Designing a minibinder for the chaperone NapD

The target is the chaperone NapD, with this sequence: MSAQVIQAEQVQEPPLNILGLVVRCVPDQIGPVRQSICALRGAEIHAEDPAGKLVVTLEQLPGEPPIKAIDQIERISGVVSTSLVYHFCDA

The starting binder is: SFILEFLKEVLEILVKNPTKEAIDFFETQLKRVQESGGSSSGDSEFTEVLADLVEQFEKIKNQ

Computed backbone of the complex, before any changes:
Amino acid sequence: MSAQVIQAEQVQEPPLNILGLVVRCVPDQIGPVRQSICALRGAEIHAEDPAGKLVVTLEQLPGEPPIKAIDQIERISGVVSTSLVYHFCDA
Amino acid sequence: SFILEFLKEVLEILVKNPTKEAIDFFETQLKRVQESGGSSSGDSEFTEVLADLVEQFEKIKNQ
Repeated sequence: MSAQVIQAEQVQEPPLNILGLVVRCVPDQIGPVRQSICALRGAEIHAEDPAGKLVVTLEQLPGEPPIKAIDQIERISGVVSTSLVYHFCDA
Repeated sequence: SFILEFLKEVLEILVKNPTKEAIDFFETQLKRVQESGGSSSGDSEFTEVLADLVEQFEKIKNQ
């Protein structure tokens, strides 16, 4: 059961497209940036450091272009840059 | 390759902030690479980079 806050009746196959992103933000903005990233559907933060670097994975729906996800993150106040480091392609 | 570059970025974060969540994430990704990534590689460069990442990760875990 995923997190118990998600309605269990909706079982979805995970998308095969997972982006691995490094997000760099202004260090004193890391809290608000973290919150904004966590609000994105399919986003997870796996690591962060005091310099404002965050490791993020983002699950994408089939056919969703990576550039849209990158644009969404770069629009977050405090984000300096986003680098696509890993794109797991379909099987 | 891209996955090794990603792991290098994560490792740099682990050096500065070795949280349990980050350690578990890195280890999971590393195991995926070890299980799936070696076979096309008569490529000794890939294997050497991966071994170096494993070595650095083990040092972090032992701190």

All structures and binding effects described here are computed, and none is measured.

1. What happens when the binder takes E5Y, F6Q and E12F together? In its first helix, Glu5 grazes the target's Val85, Phe6 rests on Gly20, Val55, Val85 and Tyr86, and Glu12 forms a salt bridge with Lys53. Computed binding goes down sharply, and no reliable bound structure emerges. Putting polar glutamine on a hydrophobic patch is a plausible cause, although any of the three mutations could contribute.

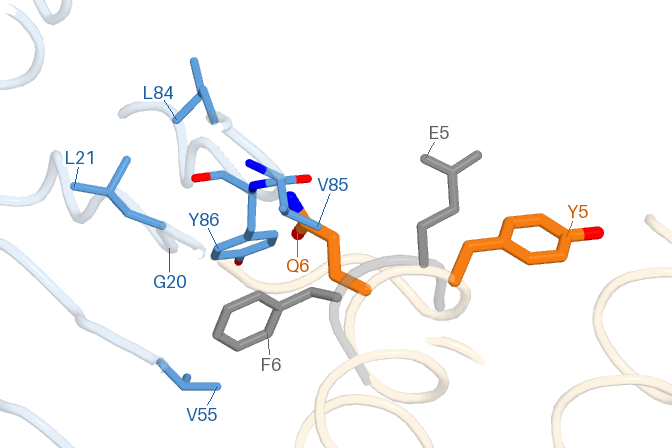
F6Q and E5Y are overlaid on the starting pose near NapD's Gly20, Val55, Val85 and Tyr86, with old side chains gray, new ones orange and target residues blue. The close-ups each come from a single predicted structure, whose polar contacts are dashed; a bond that most other predictions lack is treated as absent in the text.

2. How does E9W fare? Glu9, also in helix 1, lies against the target's Val22 and forms salt bridges with Arg24 and Lys53. This mutation is expected to reduce affinity greatly. The variant has no clear placement, probably because a bulky, neutral ring cannot replace a carboxylate between positive charges.

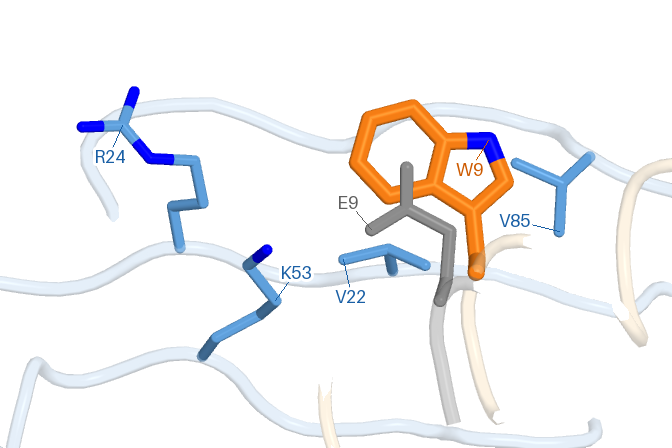
E9W is shown with NapD's Val22, Arg24 and Lys53.

3. What does A22Y do in helix 2, where Ala22 sits against the target's Ala47? It sends computed binding far down, leaving no dependable model of the complex. Alanines in contact imply closely spaced backbones, so there is likely too little room for tyrosine.

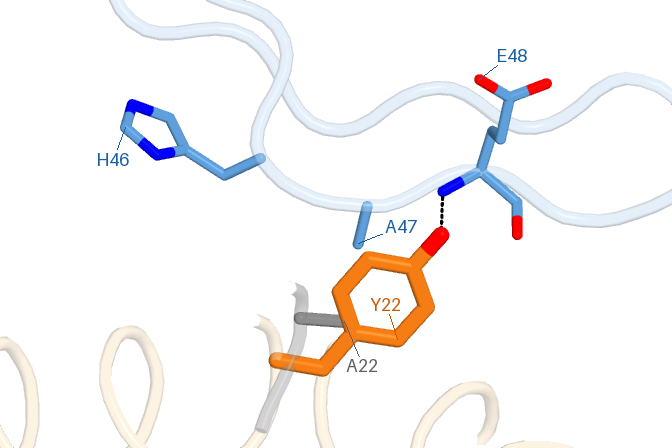
A22Y appears beside the target's His46, Ala47 and Glu48.

4. What follows from F25D, given that Phe25 in helix 2 covers NapD's His46, Val55 and Thr57? A large reduction in affinity is expected, and the binder's position becomes uncertain. Aspartate presumably leaves that surface uncovered while bringing a charge that is costly to bury.

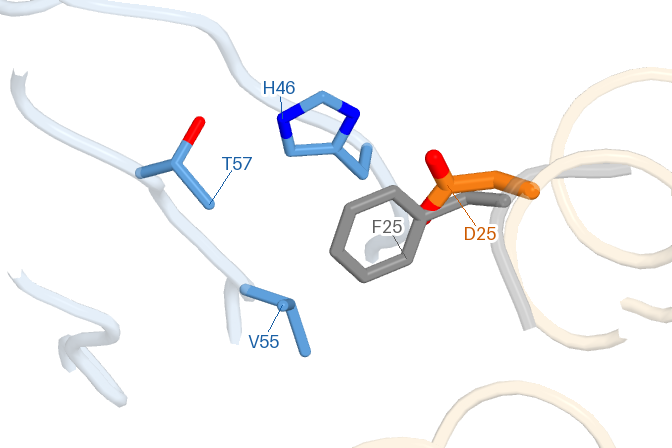
F25D is superimposed on the starting pose by NapD's His46, Val55 and Thr57.

5. What about F6Y, which adds a hydroxyl to the ring lying on the target's Gly20, Val55, Val85 and Tyr86? Computed binding goes up, and this variant becomes the parent, the design on which further mutations are made. Tyr6 contacts NapD's Gly20, Leu21, Val22 and Phe88, suggesting a better seat for the ring on the strands. Elsewhere, binder Ile3 reaches target Phe88, binder Glu9 reaches Leu84, and binder Ala22 makes a backbone-to-backbone hydrogen bond with His46. The salt bridge from Glu12 to target Lys53 is lost.

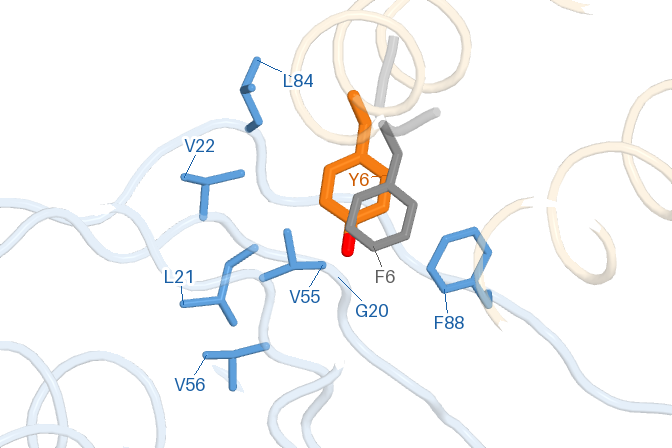
F6Y is shown among the target's Gly20, Leu21, Val22 and Phe88.

6. How do F2M, I13V and A22G act together? In the parent, Phe2 brushes NapD's Tyr86, Ile13 nestles among Ala47, Glu48, Asp49, Lys53 and Val55, and Ala22 touches Ala47 while bonding to the His46 backbone. The combination is expected to enhance affinity, and all three are carried forward. Met2 lies against target Leu84 and Tyr86, Val13 keeps the same neighbors, and Gly22 retains the hydrogen bond but gives up Ala47. Binder Glu12 regains its salt bridge with Lys53, while binder Lys16 loses one with Asp49. Flexible methionine and smaller side chains may allow a closer fit, but no single mutation can be credited.

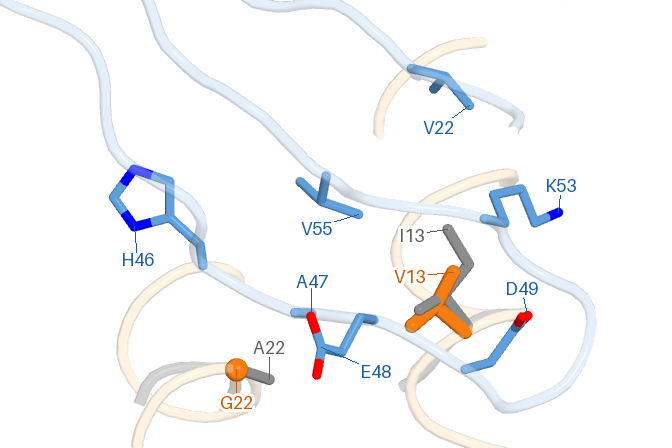
I13V and A22G appear with NapD's His46, Ala47, Glu48, Lys53 and Val55.

7. What is the effect of I3V, which shortens the helix 1 side chain resting on the target's Tyr86? Computed binding stays about level, so the parent is kept. Val3 still meets Tyr86, although binder Met2 loses that contact and binder Tyr6 loses target Phe88. The extra carbon of isoleucine appears to matter little.

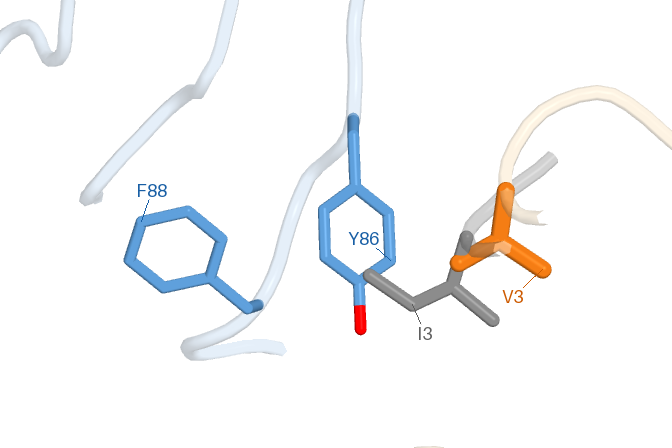
I3V is drawn next to the target's Tyr86 and Phe88.

8. What comes of combining V10L, V13F and F25Y? All three parent residues touch NapD's Val55, with Val13 also meeting Ala47 through Asp49 and Lys53, and Phe25 meeting His46 and Thr57. These mutations are expected to reduce affinity severely, and no convincing complex forms. Each enlarges a side chain around the same target residue, so crowding is likely, though their separate effects are unknown.

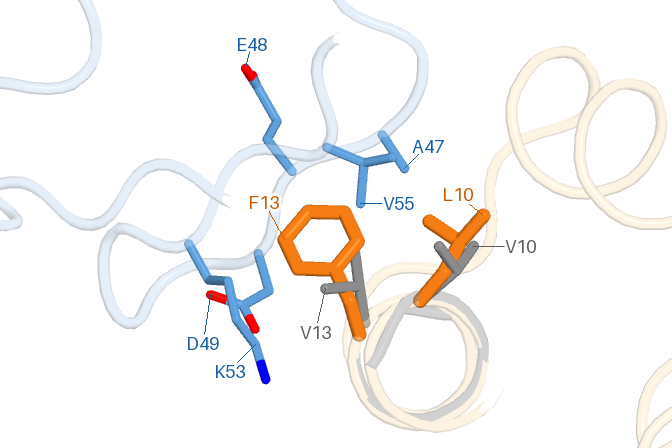
V13F and V10L are laid onto the parent's pose near NapD's Ala47, Lys53 and Val55.

9. Where does L14E lead, when Leu14 in helix 1 only skims the target's Ala47? Computed binding goes down steeply, with no trustworthy bound arrangement. So light a contact does not explain the result. Leucine may instead help hold the binder's helices together, a job poorly suited to charged glutamate.

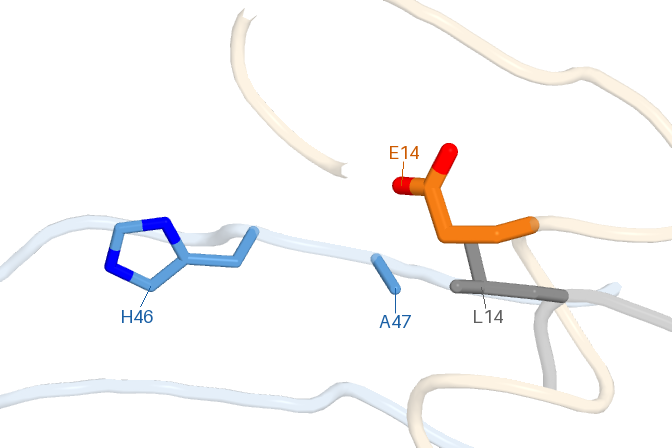
L14E is shown beside the target's His46 and Ala47.

10. How does the parent respond to L14A, K16Y and E21L? Its Leu14 grazes NapD's Ala47, Lys16 leans on Asp49, and Glu21 in helix 2 just reaches His46. Expected affinity is much reduced, and the binder cannot be placed reliably. Lost support from leucine or lost positive charge near Asp49 could be responsible, but this variant isolates neither.

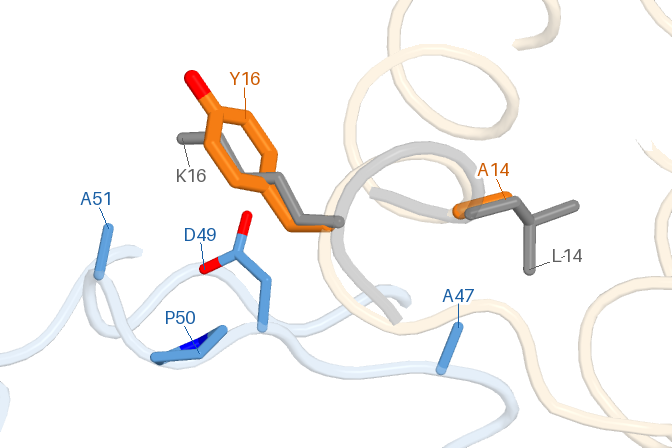
K16Y and L14A are overlaid on the parent's pose by NapD's Ala47, Asp49, Pro50 and Ala51.

11. What does N17D change in the loop after helix 1, where Asn17 hydrogen-bonds to the backbone of the target's Glu48? Computed binding goes down. Asp17 hardly contacts Glu48, probably because aspartate lacks the amide hydrogen-bond donor and brings negative charge to an acidic stretch. Binder Tyr6 also loses target Phe88. New contacts from binder Lys16, Phe25 and Arg32, to target Asp49, Phe88 and the Cys89 backbone respectively, do not make up the difference.

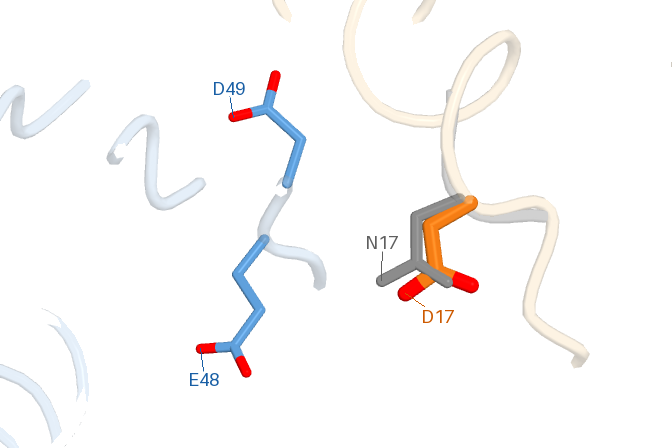
N17D appears with the target's Glu48 and Asp49.

12. What if V13L is made alone, at the position surrounded by NapD's Ala47, Glu48, Asp49, Lys53 and Val55? It is expected to reduce affinity drastically, and no well-defined complex remains. Isoleucine has the same size as leucine and is accommodated in earlier parents, so shape is the likelier problem. This site seems to suit side chains that branch next to the backbone, as valine and isoleucine do.

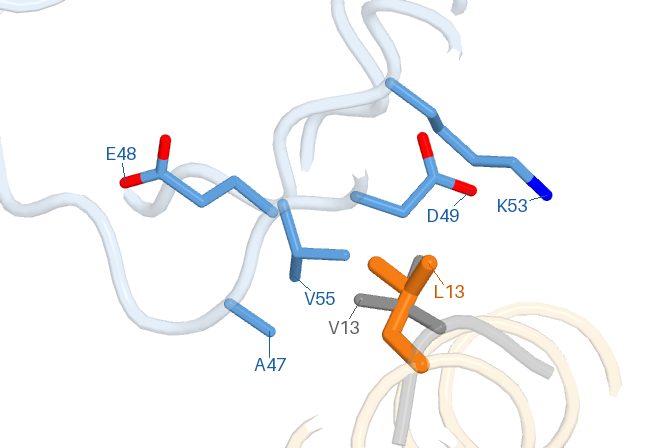
V13L is shown amid the target's Ala47, Glu48, Asp49, Lys53 and Val55.

13. How does Y6W compare with the parent, whose Tyr6 contacts the target's Gly20, Leu21, Val22 and Phe88 and hydrogen-bonds to the Val56 backbone? Computed binding goes up, making this the new parent. Trp6 spreads across NapD's Gly20, Leu21, Val55, Val85, Tyr86 and Phe88, while binder Val13 loses touch with target Asp49. Because Gly20 has no side chain, it probably leaves a hollow that the larger ring fills well enough to outweigh the lost hydrogen bond.

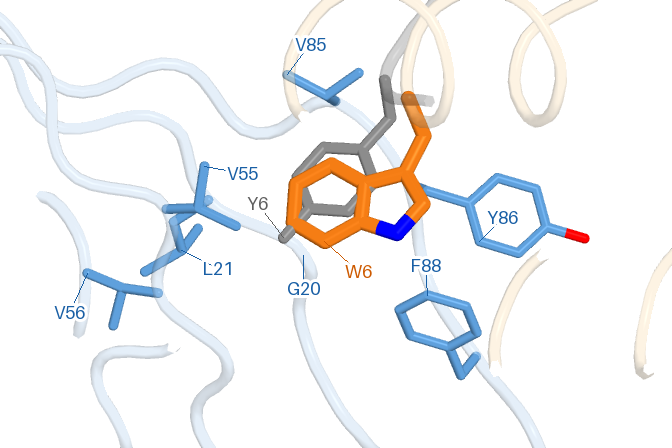
Y6W is drawn with NapD's Gly20, Leu21, Val55, Val85, Tyr86 and Phe88.

14. What results from S44E in helix 3, where Ser44 has no lasting contact with the target? Expected affinity is essentially unchanged, and the mutation is not kept. Glu44 finds no steady partner on NapD either, which likely explains why the added charge matters so little.

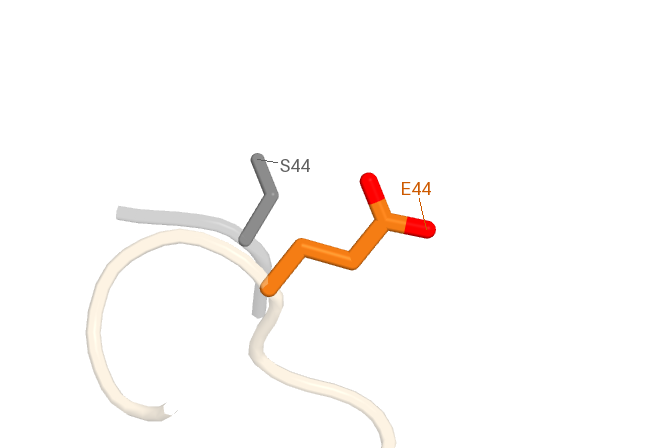
S44E is shown with no target residue near enough to draw.

15. And what of I3M, replacing the isoleucine that lies against the target's Tyr86? Computed binding holds roughly steady, and the parent keeps Ile3. Met3 makes the same contact, so this position seems to accept hydrophobic side chains of several shapes.

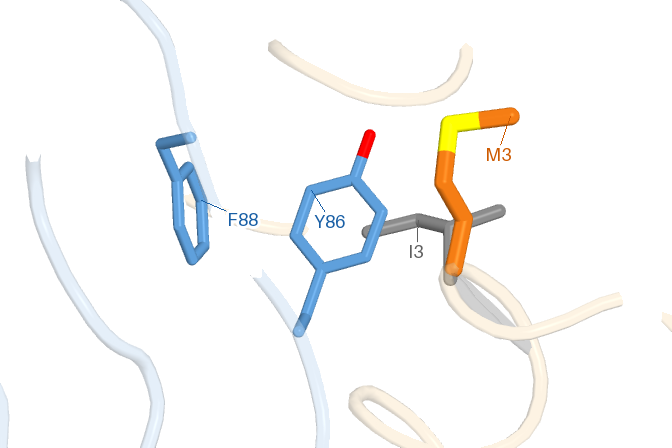
I3M appears beside NapD's Tyr86 and Phe88.

16. What do I3D, L14Y and Q29D do jointly? Ile3 rests on NapD's Tyr86, while Leu14 and, in helix 2, Gln29 lightly touch its Ala47 and Phe88 respectively. Computed binding goes far down, with no credible bound structure. Charge beside aromatic residues, or tyrosine disturbing the binder's own packing, might be the cause, but the effects cannot be separated.

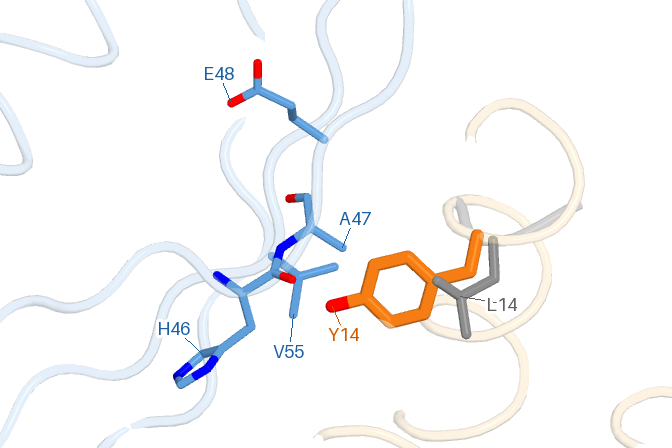
L14Y is superimposed on the parent's pose near the target's His46, Ala47, Glu48 and Val55.

The best design is variant 13, which carries F2M, F6W, I13V and A22G relative to the start and is predicted to bind far better, with a confidently modelled interface. Its sequence is: SMILEWLKEVLEVLVKNPTKEGIDFFETQLKRVQESGGSSSGDSEFTEVLADLVEQFEKIKNQ

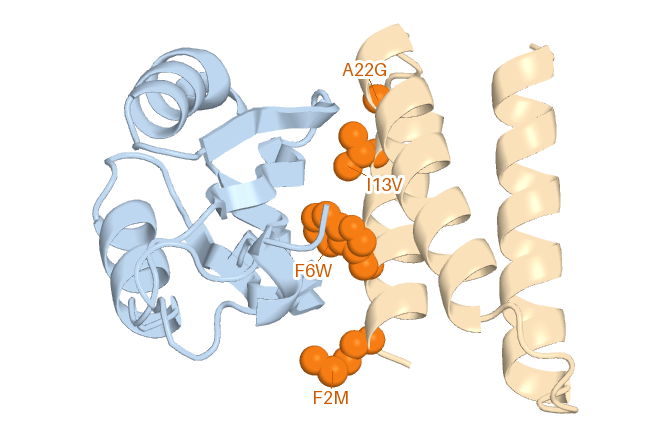
The whole final complex shows NapD in pale blue and the binder in pale orange, with side chains that differ from the start as orange spheres.

Against NapD, the predictions favor a large aromatic residue at binder position 6, with tryptophan the best tried, over the strands around target Gly20. Beside it, compact Val10 and Val13 and aromatic Phe25 cover target Val55, while position 22 stays small. Around this hydrophobic center, they favor Glu9 paired with target Arg24 and Lys53, and Asn17 bonded to the Glu48 backbone. The final model also pairs binder Glu12 with Lys53 and binder Arg32 with Asp90. Positions 2 and 3 suit hydrophobic residues against target Tyr86, with some freedom of shape, and Leu14 is best retained. The predictions argue against bulky rings at 9 or 22, leucine at 13, and negative charge at 14, 17 or 25.